Scientist: The surface this binder covers is a patch of helices, strands and loops on the catalytic subunit of bacterial molybdopterin synthase.

The target sequence is MVVEIVDEIDPGQVYAELSHPNSGGICVFVGAVREFTNNEEVTALEFEAYKSMALKEMGKIAGEATQKWELNKVVIRHAVGKKEVEEPVVVVGASSAHREACFEACRYLIDTLKERVPIWKKEIFKNKTVWVSAHP

The starting minibinder, our first baseline, is GIHIISLEYLKRLAEELRRVLAEERNKNMITLIRLNIGKLEEYIERFEENGIEAVDVNAKEPHGGLSPEEQEDLKQSDRMALRLIEIHRQQQ

The predicted pose of the binder on its target:
């Protein structure tokens, strides 16, 4: 089980973290910065978190996933700080014997993270900035 | 620098979050506001029970009965509250 808040995400690390002798399936979701929000060009996002509470909630979410599905490995990792277009900002993943559990657990991890974890972001446009929740 | 968080300030912050909560309709925002209120109330109770009137959350040594970890936690709870209030107002 990997639960982290970091300055930079390397999605390439996640395969080794999810690998397991009994895992025939691995599912990963990577969220990255898109260049448009509501038809307006975004130049960057800046993430902030209540780190201690975010890590605690992420740990609970990972534990809940292992209670709901038979999982061998779980990863939840979120970035903080300024992230430019195309940069990864979140990675979640699950590995299991079978692919259906991987898909369902991975979906649960990202959806619940966006709902419960105290992380918010500043959307940076050319002429303005706006603070929003991570799941507006 | 010096960053003082007082019992009086925490109470006002929690009251403002309660007003925001009463108006907020977004489920994610409601969840985060409730979580932040709960945390602020924990510190309010601790300040009251231990006779703490104020804490410098940037103090290098334990201050006002809070560990350095608790000082940082309180500072982050304050920052979260200010962000949630700002986000709510921008939705208006």

Colleague: The binder's second helix lies against target M53, E57 and the stretch from K114 to P118. Its third helix covers target E48 to S52, W120 and W131. All structures and outcomes here are computed, not measured, so real binding may differ.

Scientist: What is the expected effect of the binder mutations N28→L/M29→R/Q76→D?

Colleague: They are expected to diminish binding greatly. In the baseline, N28 hydrogen-bonds to target S133 and the backbone of K114 and E115, M29 grazes S133, and Q76 bonds to the target's K51 backbone. Leucine cannot make such bonds and aspartate cannot donate one, which may matter. But the candidate has no reliable modelled placement, and no single mutation can be blamed.

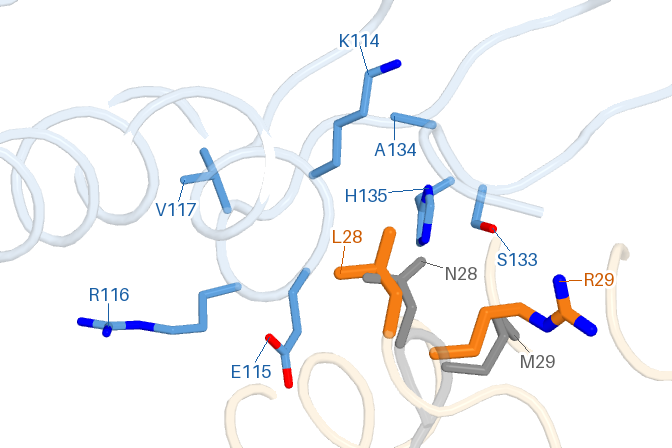
N28→L/M29→R laid onto the baseline pose near target K114, E115 and S133, with old side chains gray, new ones orange and target residues blue. Each close-up shows one of several predicted models, with close polar atoms joined by dashes; a bond that most other predictions lack is treated as absent in the text.

Scientist: True or false: L35→D makes it a weaker binder.

Colleague: True, it is predicted to be much weaker. L35, on the second helix, rests against target M53 and E57. The candidate's position is uncertain, but aspartate probably removes nonpolar contact while putting a negative charge beside that glutamate.

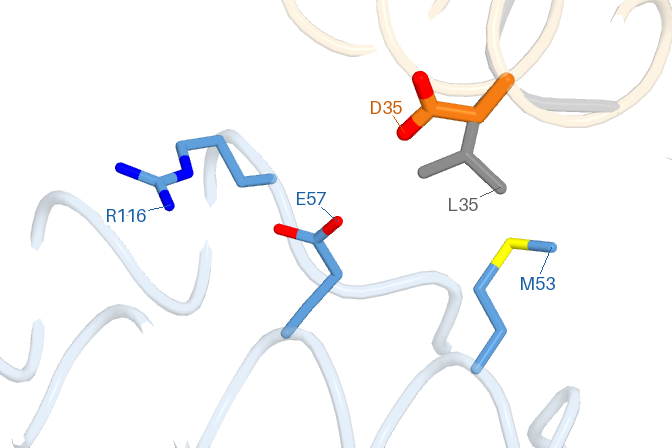
L35→D laid onto the baseline pose near target M53, E57 and R116.

Scientist: I'm deciding whether to order L35→F/Q76→S. Does it bind better or worse than the baseline?

Colleague: Far worse, by prediction. F35 keeps target M53 but loses E57. S76, on the third helix, still touches target Y50 but drops the K51 backbone bond, and binder R79 loses its bond to the target's A49 backbone. The rigid ring may fit poorly, the serine may be too short, or both.

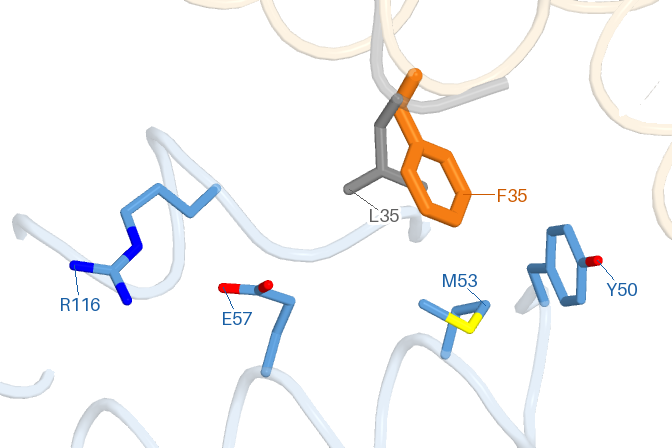
L35→F beside target Y50, M53, E57 and R116.

Scientist: What should I expect from K39→R/Q76→S/R79→Y?

Colleague: A large predicted loss of binding. Baseline K39 lies against target Y50 and M53, while R79 forms a salt bridge with target E48. This candidate cannot be placed dependably, so its contacts are unknown. Replacing both Q76 and R79 plausibly costs their bonds to the target backbone.

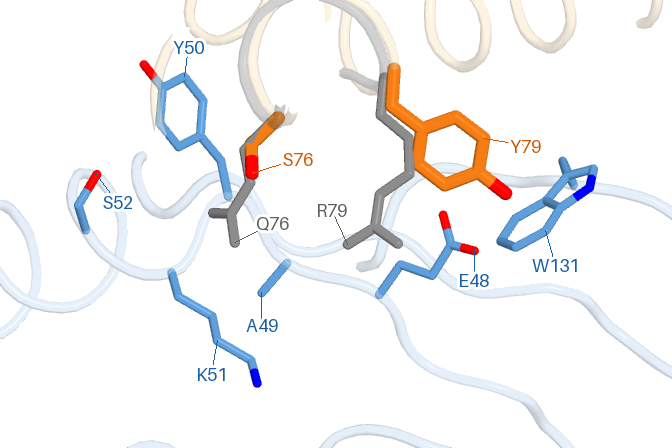
Q76→S/R79→Y laid onto the baseline pose near target E48, A49, Y50 and K51.

Scientist: True or false: L32→W/S77→N weakens binding.

Colleague: True, in the prediction. L32, on the second helix, touches target P118. Tryptophan extends that to V117, I119 and S133 and bonds to the backbone of R116 and V117. N77 adds a hydrogen bond to target Y50, which serine only touched. These richer contacts don't explain the decline.

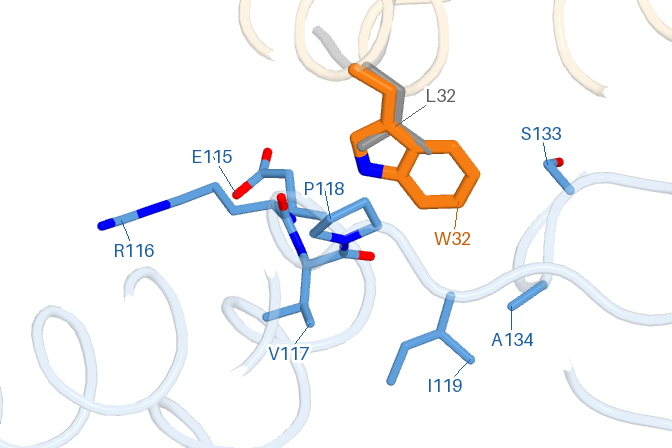
L32→W beside target R116, V117, P118, I119 and S133.

Scientist: Would L35→M/S77→L bind better or worse?

Colleague: Better; predicted binding improves, and this becomes the baseline. M35 retains target M53 and E57 and also reaches P118, while L77 offers target Y50 a larger nonpolar surface than serine did. Binder K27 gains a salt bridge with target E115 and Q76 gains contact with K51, though D73 loses a backbone bond to Y50. Flexible methionine may fit where aspartate and phenylalanine would not, but leucine could equally be responsible.

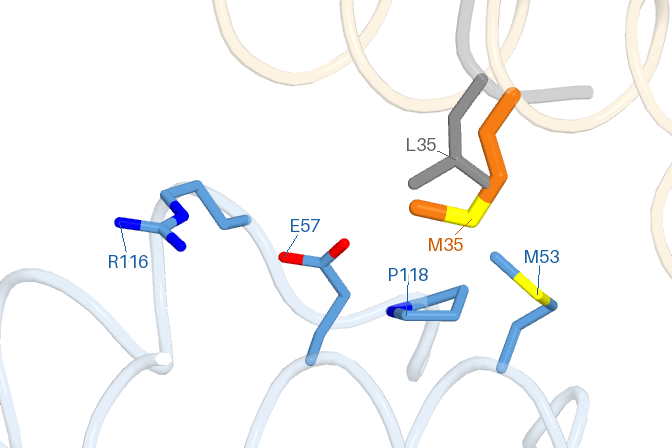
L35→M beside target M53, E57, R116 and P118.

Scientist: What is the expected effect of N28→R?

Colleague: It is expected to enhance binding, so it is carried forward. Asparagine bonded to the target backbone at K114 and E115. Arginine keeps K114, gives up E115 and reaches the backbone of V117, I119 and S133. Binder M29 and I87 also settle against S133. A long side chain ending in several hydrogen-bond donors seems well suited to these backbone carbonyls.

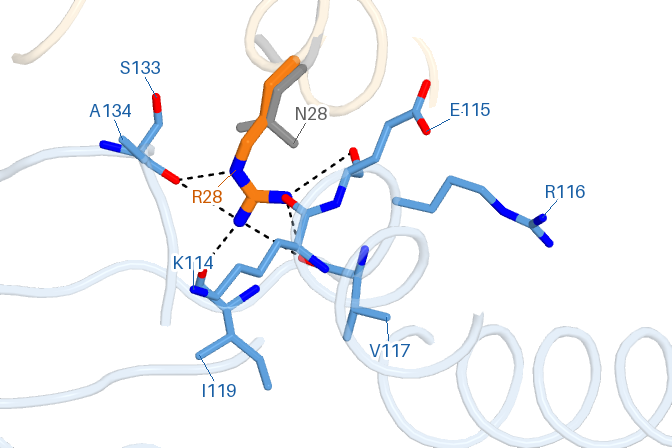
N28→R beside target K114, V117, I119 and S133.

Scientist: True or false: Q71→V makes it a weaker binder.

Colleague: False; predicted binding barely shifts, and the baseline stays. At this third-helix position, neither glutamine nor valine makes lasting contact with the target.

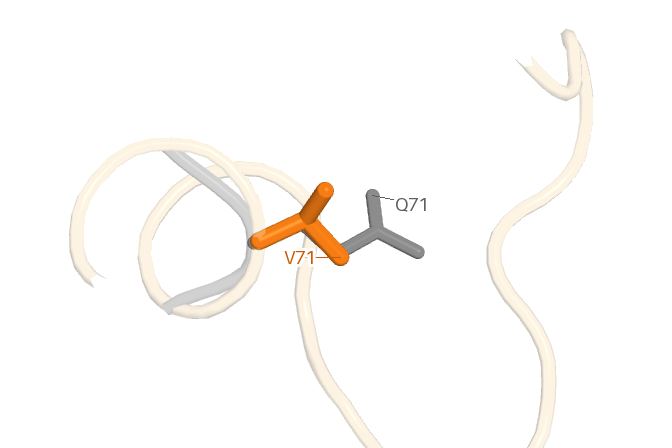
Q71→V, with no target residue near enough to draw.

Scientist: If I order R79→K, do I get better or worse binding?

Colleague: Worse, as modelled. Lysine still touches target E48, but here it loses the salt bridge and the A49 backbone bond. Charge alone seems insufficient: arginine's longer, branched end can engage both sites together.

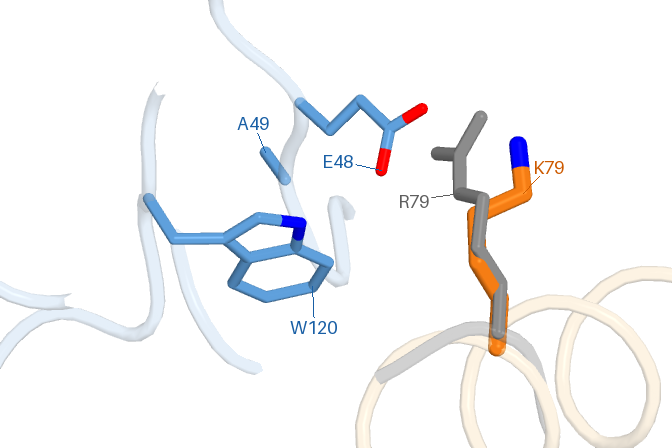
R79→K beside target E48, A49 and W120.

Scientist: What is the short answer for N26→K/N36→A/F47→M?

Colleague: It is expected to enhance binding, and all three join the baseline. Position 26 is in a binder loop and the others are in the second helix. None consistently touches the target before or after, so contacts don't explain the gain. Alanine favors helices more than asparagine does, but a benefit to the fold is only a guess.

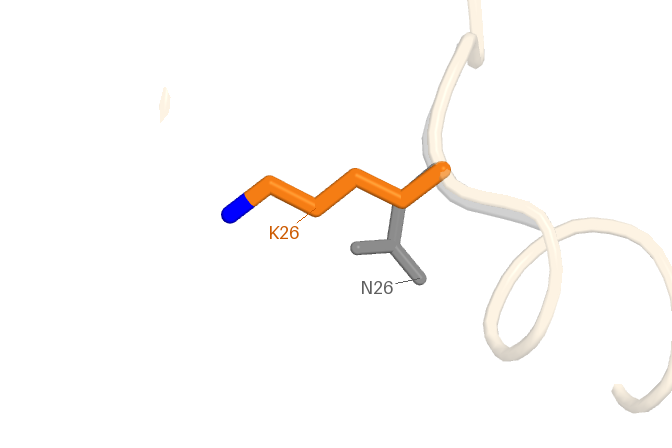
N26→K, with no target residue near enough to draw.

Scientist: True or false: K39→R/E86→Q weakens binding.

Colleague: False; the prediction is about the same, so neither is kept. R39 gains a hydrogen bond to target Y50 but loses contact with M53, perhaps an even trade. Position 86, on the third helix, only brushes target W131 with either side chain.

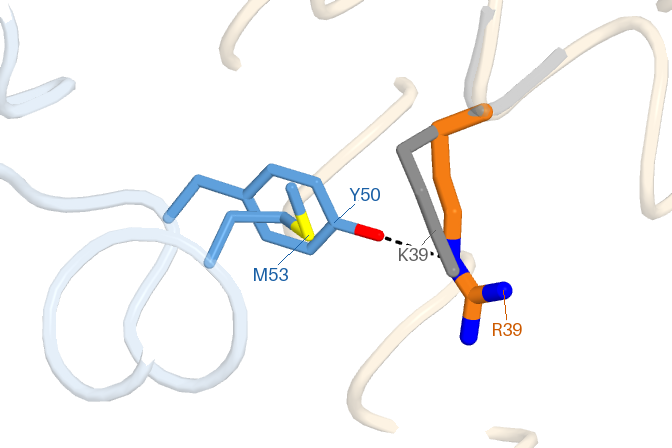
K39→R beside target Y50 and M53.

Scientist: Is R79→Y alone better or worse than the baseline?

Colleague: Far worse; predicted binding drops sharply. Tyrosine touches target E48 but makes neither the salt bridge nor the A49 backbone bond. A salt bridge from binder K27 to target E115 appears, without making up for it. A neutral ring probably fares worse than lysine because it gives up the complementary charge too.

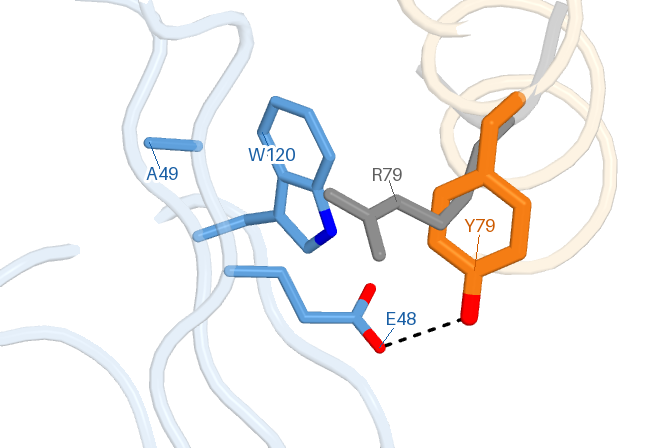
R79→Y beside target E48, A49 and W120.

Scientist: What effect is expected from R79→K/I87→K?

Colleague: It is expected to diminish binding. This time K79 does form the salt bridge with target E48, but still misses A49. K87 loses isoleucine's contacts with target W131, V132 and S133. Among other shifts, binder R28 and Q76 lose their bonds to the S133 and K51 backbone, while D73 regains its backbone bond to Y50. Since R79→K is unfavorable alone, the share due to K87 is unclear.

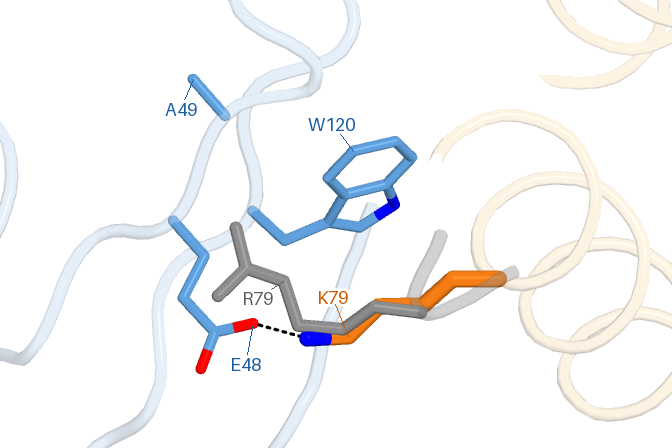
R79→K beside target E48, A49 and W120.

Scientist: True or false: I87→V makes it a weaker binder.

Colleague: True, it is predicted to be weaker. Valine, near the end of the third helix, keeps target W131 and V132 but no longer reaches S133. Binder K27 gains a salt bridge with target E115, yet isoleucine's extra carbon seems to count for more.

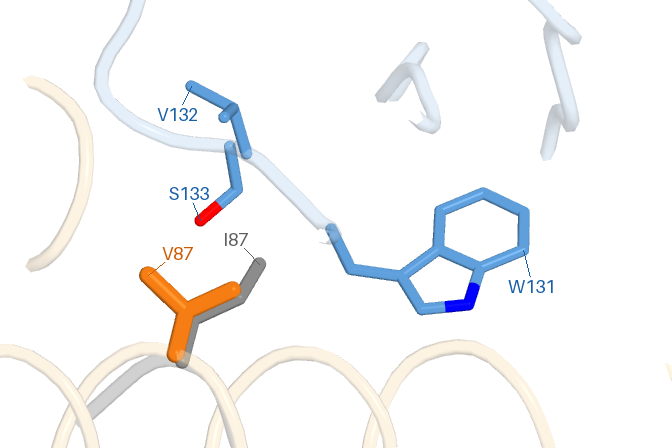
I87→V beside target W131, V132 and S133.

Scientist: I'm considering M80→E. Better or worse?

Colleague: Much worse, by prediction. M80, on the third helix, nestles among target Y50, P118 and W120. Glutamate keeps both aromatic neighbors and hydrogen-bonds to W120, but loses P118. Despite some new contacts elsewhere, binder M35 also loses P118, K39 loses Y50 and R28 loses its S133 bond. Burying a charge in this nonpolar patch probably costs more than the new bond repays.

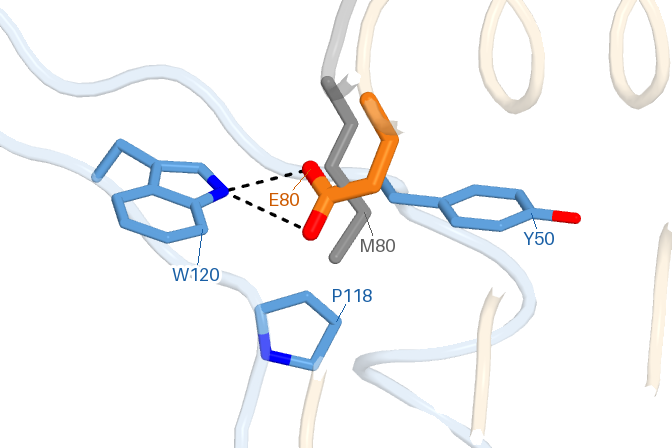
M80→E among target Y50, P118 and W120.

Scientist: What is the expected effect of L77→A/M80→F?

Colleague: It is expected to reduce binding. A77 still touches target Y50, and F80 has the same partners as methionine. The only contact lost is between binder Q76 and target K51. Alanine may cover too little of Y50, or the ring may fit less comfortably; this candidate cannot separate the two.

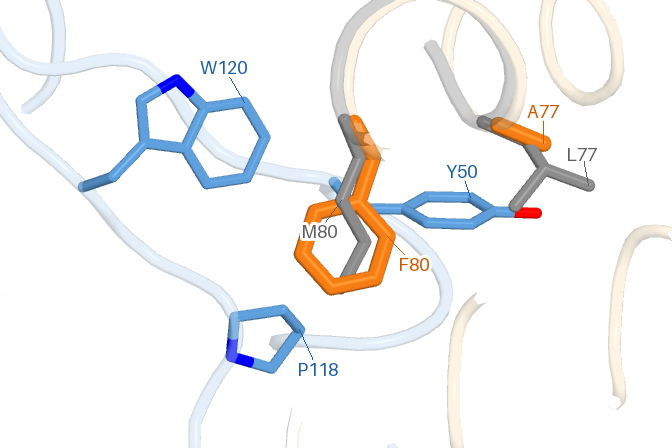
L77→A/M80→F beside target Y50, P118 and W120.

Scientist: True or false: K39→M/R83→N weakens binding.

Colleague: True, according to the prediction. M39 retains lysine's contacts with target Y50 and M53. R83, on the third helix, forms a salt bridge with target E48 and lies against W120 and W131. Asparagine keeps W120, but makes only a hydrogen bond to E48 and loses W131. Binder R79 and R28 also lose their bonds to the A49 and S133 backbone. That points toward position 83, though neither mutation is isolated.

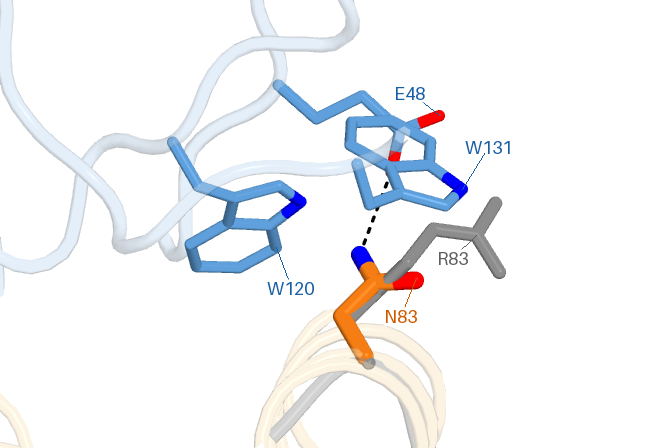
R83→N beside target E48, W120 and W131.

Scientist: Would Q76→I bind better or worse?

Colleague: Far worse, as computed. Isoleucine keeps target Y50 but loses K51, including the backbone bond. Binder R79 also loses its A49 bond and its close fit against E48. The A49 bond disappeared in the earlier modelled complex containing S76 too, suggesting that glutamine helps hold this stretch in place.

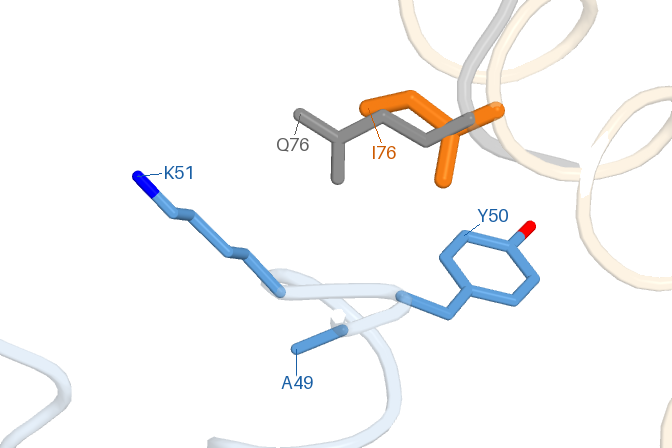
Q76→I beside target A49, Y50 and K51.

Scientist: Which design comes out best overall?

Colleague: The one carrying N26→K/N28→R/L35→M/N36→A/F47→M/S77→L. It is predicted to bind far better than the start, with a confidently modelled interface.

Its sequence is GIHIISLEYLKRLAEELRRVLAEERKKRMITLIRMAIGKLEEYIERMEENGIEAVDVNAKEPHGGLSPEEQEDLKQLDRMALRLIEIHRQQQ

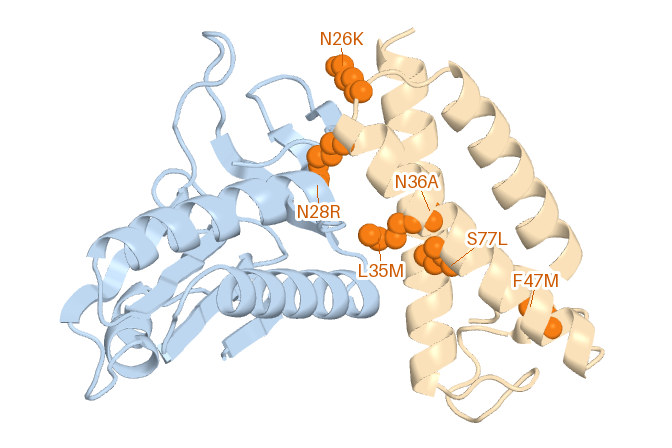
The final complex, with the target pale blue, the binder pale orange and side chains that differ from the start as orange spheres.

Scientist: So what does this target want from a binder?

Colleague: The predictions favor a nonpolar center with long polar side chains around it. In the center, binder M35 and M80 cover target M53, Y50, P118 and W120, with L32 against P118 and L77 against Y50. Binder I87 extends the cover to target W131, V132 and S133.

Around them, the predictions favor arginine at binder position 28, bonding to the target backbone at K114, V117, I119 and S133, and glutamine at 76 for the K51 backbone. Arginines at 79 and 83 pair with target E48, the former also reaching A49. Binder D73 bonds to target Y50 and S52, though it is never varied, while positions 39, 71 and 86 look more tolerant.

They argue against acidic side chains at binder positions 35 and 80, replacing Q76 or R79, and shortening I87. Aromatic rings at 32, 35 and 80 also look unpromising, although each appears only alongside another mutation.